Antibody side chains at the surface of a CinA domain

An arginine, set in a helix beside a glutamate, marks the site considered here on a CinA C-terminal domain-containing protein from Campylobacterota. The binder is an antibody Fv, numbered sequentially along each chain. Every structure and effect below is predicted, with no input from binding measurements.

Target: MKEIRKKTEQIIHTLTEKKQTITFAESCTGGRIAAEFTAVSGASNVLYGSAVTYSNEIKHQWLGVDNDVLEKFGAVSRECVSQMLDGIIKMANADYAIAISGIAGPTGDTELKPVGTVYIGIETPFGSEVYHCHFHGNREQVQEQSVVFAIEKLGDTINKSF

Starting binder: VH: EVHLLESGGNLVQPGGSLRLSCAASGFTGKIKSMSWVRQAPGKGLEWVSGVGRKQTGGDYADAVKGRFTITRDNSKNTLYLQMNSLRAEDTAIYYCAKEGLTVKEGLTVSWGQGTLVTVSS VL: DIQMTQSPSSLSASVGDRVTITCQASQDIGYNLAWYQQKPGKAPELRIYDSTVLATGVPSRFSGSGSGTDFTFTISSLQPEDIATYYCQQKDLTVWTFGPGTKVDIK

This is the structural model for those sequences.
């Protein structure tokens, strides 16, 4: 959405002034969060790198997600996204991170996790959280809502100034 | 099994200071956050302060901002709450809580027994 | 910023009754809502997280539902050991906000 462009600009401005960096570990969004940031002039001040870890094996190899977590809880889980945050923060040596794993559809659902189930993790210097979301619509709409939620929630978190 | 033990609660006069400690042991899995939650006699639960998995910084309820400081020492597995400029309305049982994620149990929250702080002239 | 309300503030019910408690958030919090049980003189204990997920070891008579702003906690068949005050709680990053609590007694 166009509204998140303004939110992204504000985030980049704030992080640039604070000399802080951000990174991303994306799965179902396929790099869309990083793309939203790079569409803004000055993104290189805060975004040095990110990863699209689409398969379980790459989540394990690149980000250190435990194979036991992937087996027991699956890639679309609070547990996996929490470990994706750990891995990408360490890998990029960043102050902030967003990690996303979810089921954009039209397939990939399980009995307990319908299409539209997305876990979105946010890490800050002061704390972290994983949000359990259920977005509606087709594959692209689920991906877009995931990006919007992540950017809006990050912006709200930064503005609270803990 | 995770065990949390609070200490440092006492009777103090208004304007005084106290330092609460919460010793944690028996970890399984990753520590997501640690928090202080208080409960005045006959009242509900009130979140006071929290700190995430990174040890820097902390969040505070408006009622205590500027007077209380949360500190987390991972080498000792101990959470502290430095309480300055105490007021009568700070009288409460102060609980330590630890949020964690484990492969076996998923999300867990462990609580200590609480330590009583009484602020009275 | 986020206010939580609970209804009712107290209730009395008989053993075996279905008990329902509601919680309302001042803004959309998705599924990020927990329910705690606190027995007199004891620390709170987590019963439900992510709105619907039973914490480990919690009896199946407890359940939760809802998303967004409106949430429900249900005890399908009240037992004597369920006498407690129940709190909903949301978490926004490291900040926790508790509801005012609902006291549950046996008639």
């Amino acid at each position: 959405m166009k509204e998140i462009r303004k939110k992204t600009e504000q985030i980049i401005h704030t992080l640039t002034e604070k000399k802080q960096t951000i990174t991303f570990a994306e799965s179902c969004t396929g790099g869309r969060i990083a793309a939203e940031f790079t569409a803004v002039s000055g993104a290189s001040n805060v975004l040095y790198g990110s990863a699209v870890t689409y398969s379980n094996e790459i989540k394990h190899q690149w980000l250190g997600v435990d194979n036991d977590v992937l087996e027991k809880f699956g890639a679309v889980s609070r547990e996996c996204v929490s470990q994706m945050l750990d891995g990408i923060i360490k890998m990029a040596n960043a102050d902030y991170a967003i990690a996303i794993s979810g089921i954009a559809g039209p397939t990939g659902d399980t009995e307990l996790k319908p299409v539209g189930t997305v876990y979105i993790g946010i890490e800050t210097p002061f704390g972290s959280e994983v949000y359990h979301c259920h977005f509606h619509g087709n594959r692209e709409q689920v991906q877009e809502q995931s990006v919007v939620f992540a950017i809006e929630k990050l912006g709200d978190t930064i503005n609270k100034s803990f | 099994e995770v065990h949390l033990l609070e200490s440092g609660g006492n009777l103090v006069q208004p304007g005084g200071s106290l330092r609460l400690s919460c010793a944690a042991s028996g970890f399984t899995g990753k520590i997501k956050s640690m928090s202080w939650v208080r409960q005045a006699p006959g009242k509900g639960l009130e979140w006071v302060s929290g700190v995430g998995r990174k040890q820097t910084g902390g969040d505070y309820a408006d009622a205590v901002k500027g007077r209380f400081t949360i500190t987390r020492d991972n080498s000792k597995n101990t959470l502290y709450l430095q309480m300055n400029s105490l007021r009568a309305e700070d009288t409460a049982i102060y609980y330590c809580a630890k949020e964690g994620l484990t492969v076996k149990e998923g999300l867990t929250v462990s609580w200590g027994q609480g330590t009583l702080v009484t602020v009275s002239s | 910023d986020i206010q939580m309300t609970q209804s009712p503030s107290s209730l009395s019910a008989s053993v075996g009754d279905r008990v329902t408690i509601t919680c309302q958030a001042s803004q959309d919090i998705g599924y990020n809502l927990a329910w705690y049980q606190q027995k007199p003189g004891k620390a709170p204990e987590l019963r439900i997280y992510d709105s619907t997920v039973l914490a480990t070891g919690v009896p199946s008579r407890f359940s939760g539902s809802g998303s967004g702003t409106d949430f429900t906690f249900t005890i399908s068949s009240l037992q004597p050991e369920d006498i407690a005050t129940y709190y909903c709680q949301q978490k926004d990053l490291t900040v926790w906000t508790f509801g005012p609590g609902t006291k549950v007694d046996i008639k």

That arginine is target R78, and a strand running through H132 forms another part of the site. Each trial is compared with the parent, the best design so far.

The first trial swaps heavy-chain K to N at position 30 and K to S at position 32, giving a variant predicted to bind no differently from the parent. In CDR-H1, N30 gains a hydrogen bond to target D86, while S32 loses the lysine's faint touch on target S128. Neither swap is kept.

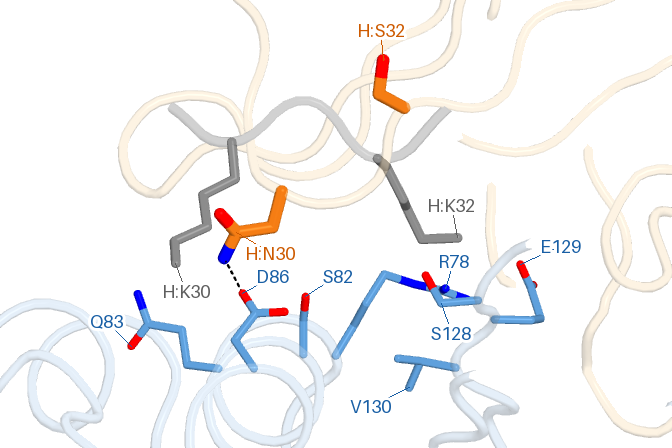
Heavy-chain K to N at position 30 and K to S at position 32 near target D86 and S128, with old side chains gray, new ones orange and target residues blue. These views use one predicted model apiece and draw its polar contacts as dashes; a bond that most other predictions lack is treated as absent in the text.

The variant with heavy-chain G to S at position 52 is built from the same parent and is computed to be the weaker binder. This CDR-H2 glycine makes a backbone hydrogen bond with target F126. With serine, no reliable binding pose emerges, perhaps because so close an approach leaves no room for a side chain. Glycine stays.

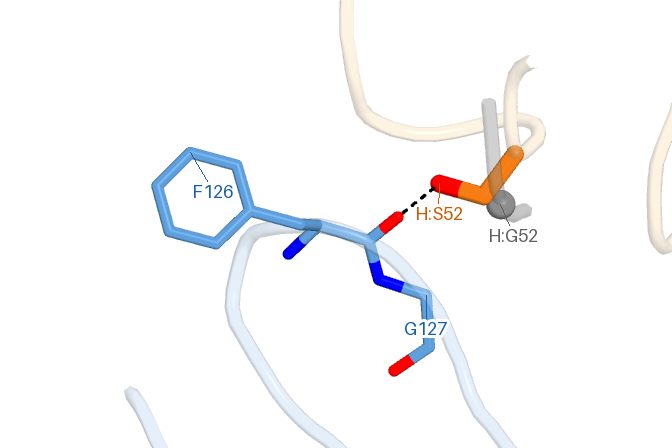
Heavy-chain G to S at position 52, with target F126 and G127.

Introducing heavy-chain G to N at position 106 is expected to lower binding. The CDR-H3 glycine only grazes target F73 and E79, yet the variant cannot be placed with confidence. The loop may need glycine's small size or backbone freedom, and the parent stands.

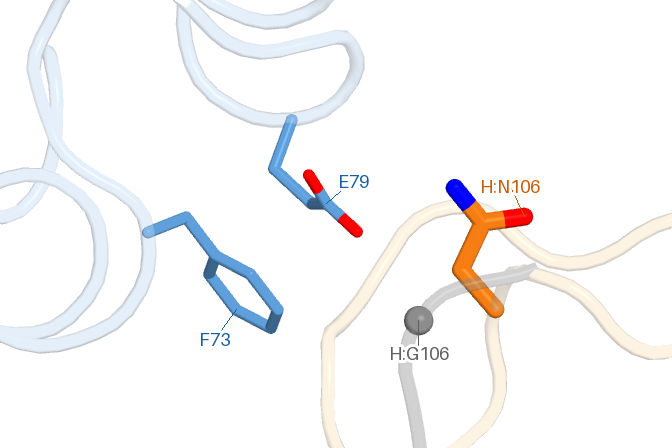
Heavy-chain G to N at position 106, laid onto the parent's pose beside target F73 and E79.

With heavy-chain Q to S at position 55 and light-chain L to F at position 93, the variant probably binds more strongly, by prediction. Neither residue at 55 holds a steady contact. In CDR-L3, F93 keeps the leucine's packing against target G127, S128, E129 and T157 and also reaches I122 and T124, while heavy-chain R53 loses its salt bridge to target D86. The ring plausibly fills this patch better, though the swaps are not separated. Both enter the parent.

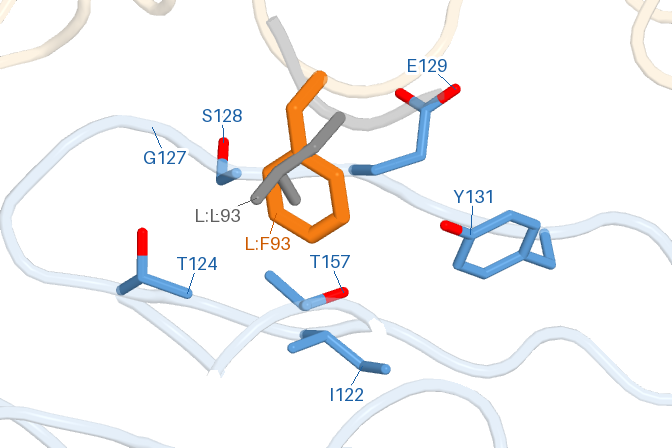
Light-chain L to F at position 93, with target I122, T124, G127, S128, E129 and T157.

Pairing light-chain Y to F at position 49 with F to L at position 93 is predicted to be unfavorable for binding. Framework Y49 lies against target R78 and hydrogen-bonds to E79; without the hydroxyl, both contacts go. Leucine at 93 gives up target I122 and T124, although heavy-chain R53 regains D86. Either loss could matter, and both swaps are dropped.

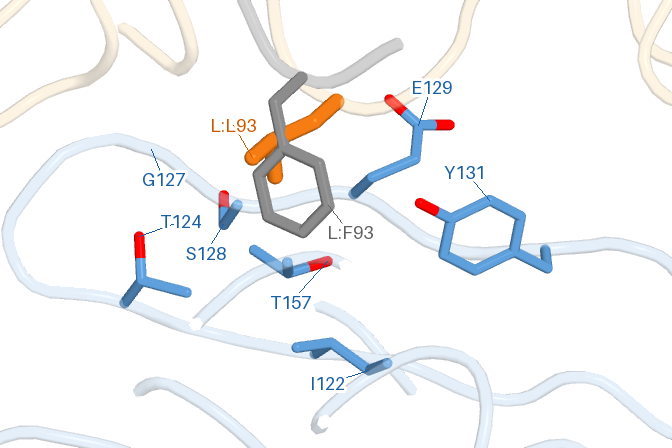
Light-chain F to L at position 93, with target I122, T124, E129 and T157.

Here heavy-chain L to Y at position 101 is examined, and modelled binding is essentially unaffected. The CDR-H3 tyrosine keeps the leucine's contact with target E79 and adds Q83, but heavy-chain L107 comes away from target R78. Gain and loss may cancel. Leucine remains.

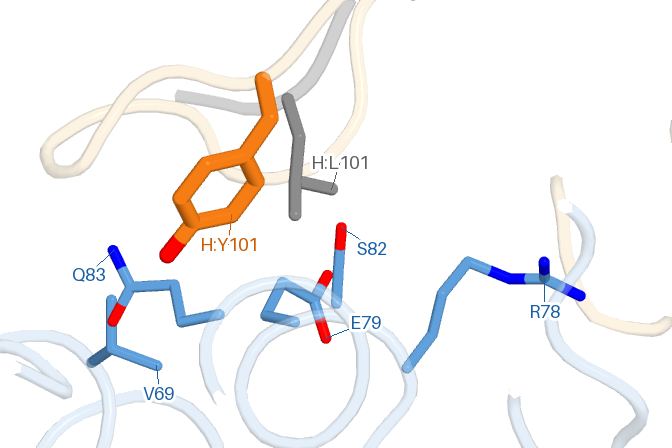
Heavy-chain L to Y at position 101, with target R78, E79 and Q83.

The variant with heavy-chain L to Y at position 107 is a stronger predicted binder than the parent. Both CDR-H3 residues rest against target R78, but tyrosine adds a hydrogen bond to E79 involving the backbone. An aromatic face also suits arginine's flat, positive guanidinium group, which may contribute. Y107 is carried forward.

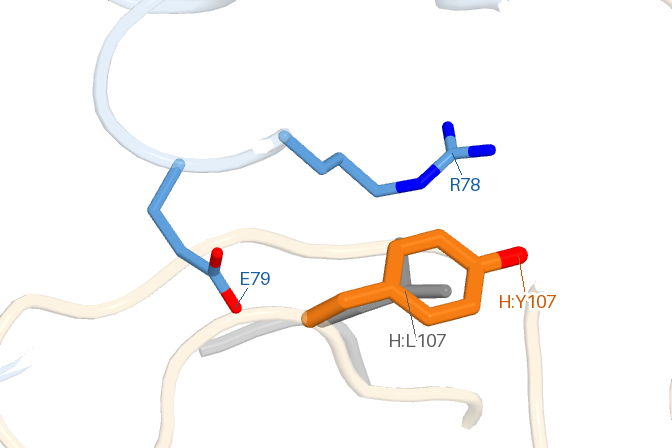
Heavy-chain L to Y at position 107, with target R78 and E79.

Built on that parent, the variant with heavy-chain V to P at position 103 is computed to be the stronger binder. Valine touches target D66, D68 and V69, whereas proline keeps only D66. Elsewhere, heavy-chain K30 settles against target D86 and light-chain D50 against R78, while heavy-chain R53 leaves P125. Since the local contact shrinks, the benefit may come from stiffening CDR-H3 in a useful shape. P103 joins the parent.

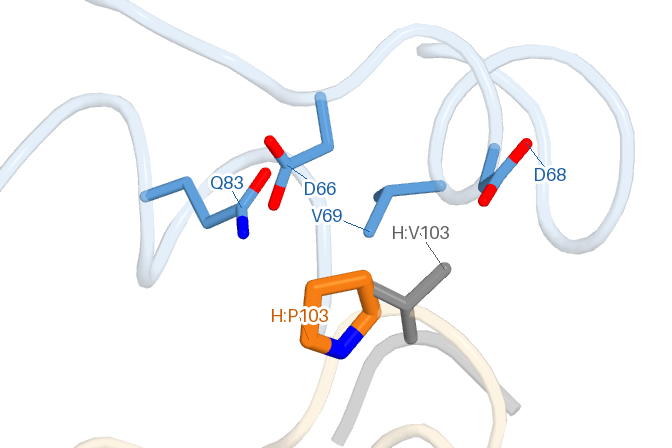
Heavy-chain V to P at position 103, with target D66, D68 and V69.

Introducing heavy-chain P to H at position 103 and K to W at position 104 is expected to lower binding. H103 still meets target D66, and W104 retains the backbone hydrogen bond to K72, so the contacts do not explain the drop. Lost rigidity or added bulk could be responsible. The parent is unchanged.

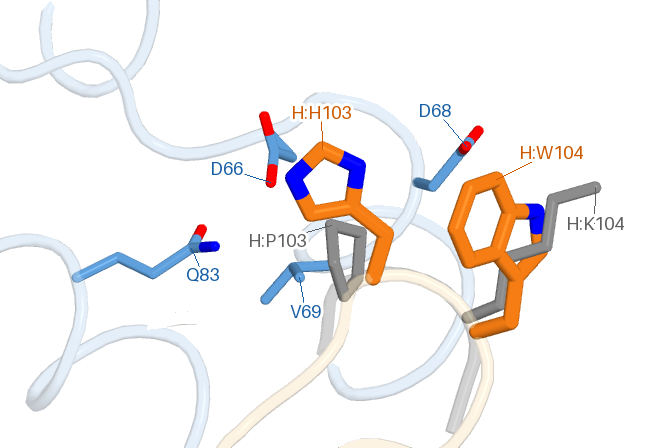
Heavy-chain P to H at position 103 and K to W at position 104, with target D66, D68 and V69.

With heavy-chain K to R at position 54 and K to E at position 104, the modelled variant probably binds about as strongly. R54 leans on target P125 as lysine does, and heavy-chain R53 recovers its salt bridge to D86. The bond from position 104 to target K72 survives the charge reversal, as suits a backbone interaction. Neither swap is adopted.

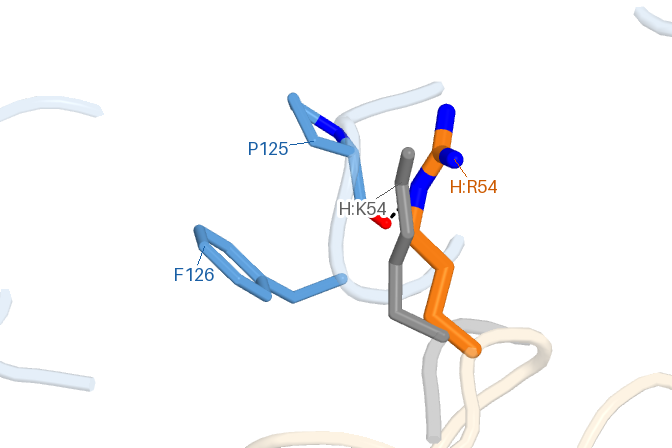
Heavy-chain K to R at position 54, with target P125 and F126.

Swapping heavy-chain K to T at position 30 and E to V at position 105 is predicted to be neutral for binding. Threonine loses the lysine's contact with target D86, and position 105 merely brushes F73 either way. Both positions seem tolerant, and the parent stays.

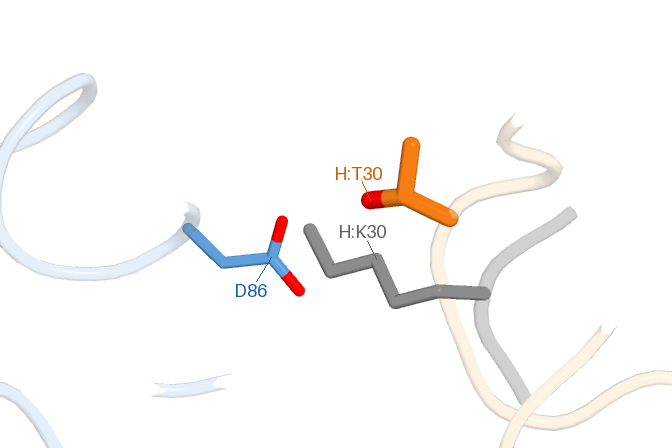
Heavy-chain K to T at position 30, with target D86.

Here heavy-chain Y to R at position 107 is examined with light-chain Y to H at position 49. Computed binding is greatly diminished. Both tyrosines lie against target R78 and hydrogen-bond to E79. R107 instead puts a positive charge next to R78, and H49 makes no lasting contact. Repulsion and lost packing probably combine, in unknown shares. Both tyrosines are retained.

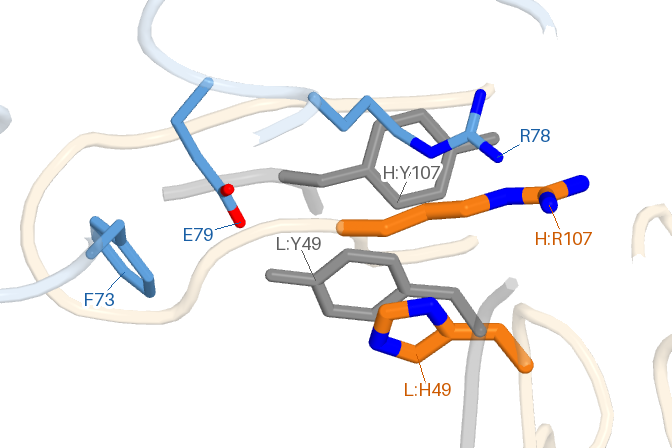
Heavy-chain Y to R at position 107 and light-chain Y to H at position 49, with target F73, R78 and E79.

The variant with heavy-chain G to D at position 106 and light-chain D to H at position 50 is a far weaker predicted binder than the parent. Its pose is too uncertain to read contacts from. Histidine removes the CDR-L2 acid that forms a salt bridge with target R78, but replacing G106 has already proved costly alone, so the blame cannot be divided. Both swaps are discarded.

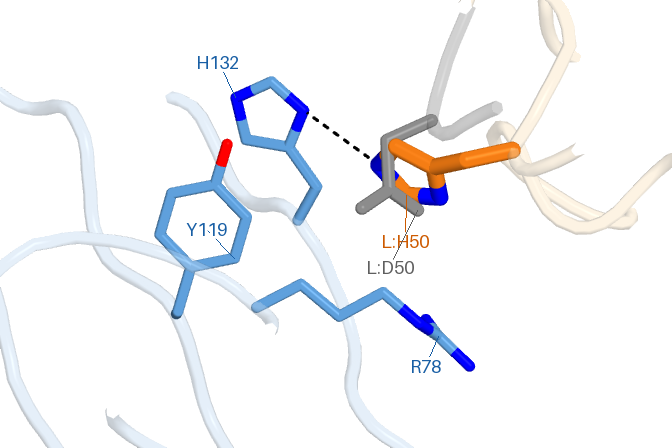
Light-chain D to H at position 50, with target R78, Y119 and H132.

The variant with light-chain Y to G at position 31 and D to E at position 92 is built from the same parent and is modelled as the stronger binder. In CDR-L1, tyrosine's packing on target H132 and H134 gives way to backbone hydrogen bonding with H132, which light-chain N32 and D50 also engage more closely. The longer E92 trades a salt bridge to target K160 for one to K153, and packs against and hydrogen-bonds to Y131. Some heavy-chain contacts, including those with target D86 and Q83, lapse. The light chain seems to sit closer to the strand, though neither swap is isolated. Both are kept.

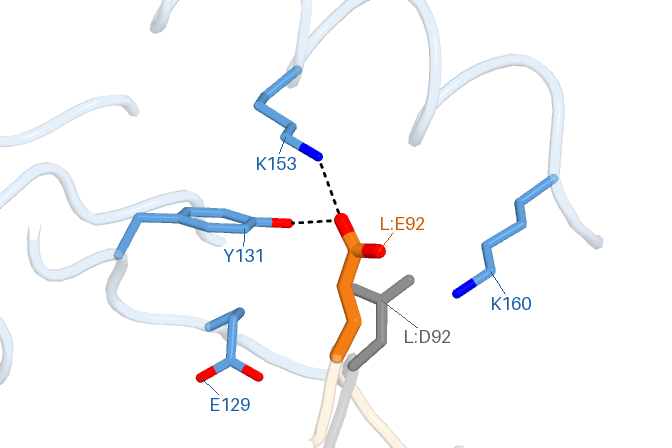
Light-chain D to E at position 92, with target Y131, K153 and K160.

This is the best design overall, predicted to bind far better than the start through a confidently modelled interface. It carries heavy-chain S55, P103 and Y107 and light-chain G31, E92 and F93.

Final binder: VH: EVHLLESGGNLVQPGGSLRLSCAASGFTGKIKSMSWVRQAPGKGLEWVSGVGRKSTGGDYADAVKGRFTITRDNSKNTLYLQMNSLRAEDTAIYYCAKEGLTPKEGYTVSWGQGTLVTVSS VL: DIQMTQSPSSLSASVGDRVTITCQASQDIGGNLAWYQQKPGKAPELRIYDSTVLATGVPSRFSGSGSGTDFTFTISSLQPEDIATYYCQQKEFTVWTFGPGTKVDIK

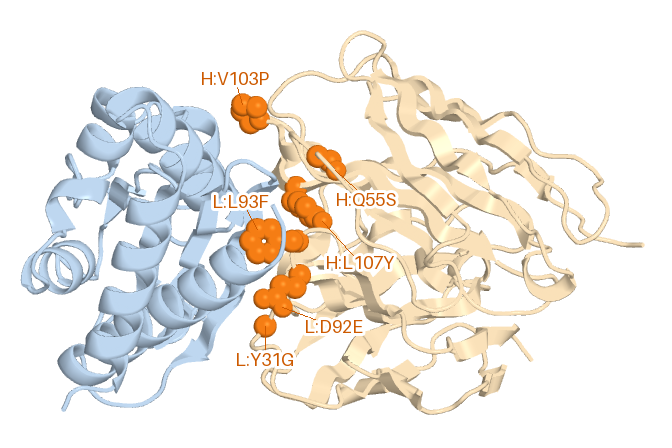
The final complex, with the target pale blue, the binder pale orange and side chains that differ from the start as orange spheres.

The predictions favor surrounding target R78 and E79 with tyrosines at heavy-chain 107 and light-chain 49, with an acid at light-chain 50 to answer the arginine. Along the target strand, they favor phenylalanine at light-chain 93 near I122 and T124, and glycine at light-chain 31 together with glutamate at 92 to engage H132, Y131 and K153, though these come from paired swaps. Proline is preferred at heavy-chain 103, while heavy-chain 30, 54 and 101 appear more forgiving. The predictions argue against replacing the heavy-chain glycines at 52 and 106, stripping the tyrosines from around target R78, or bringing a new positive charge up against it.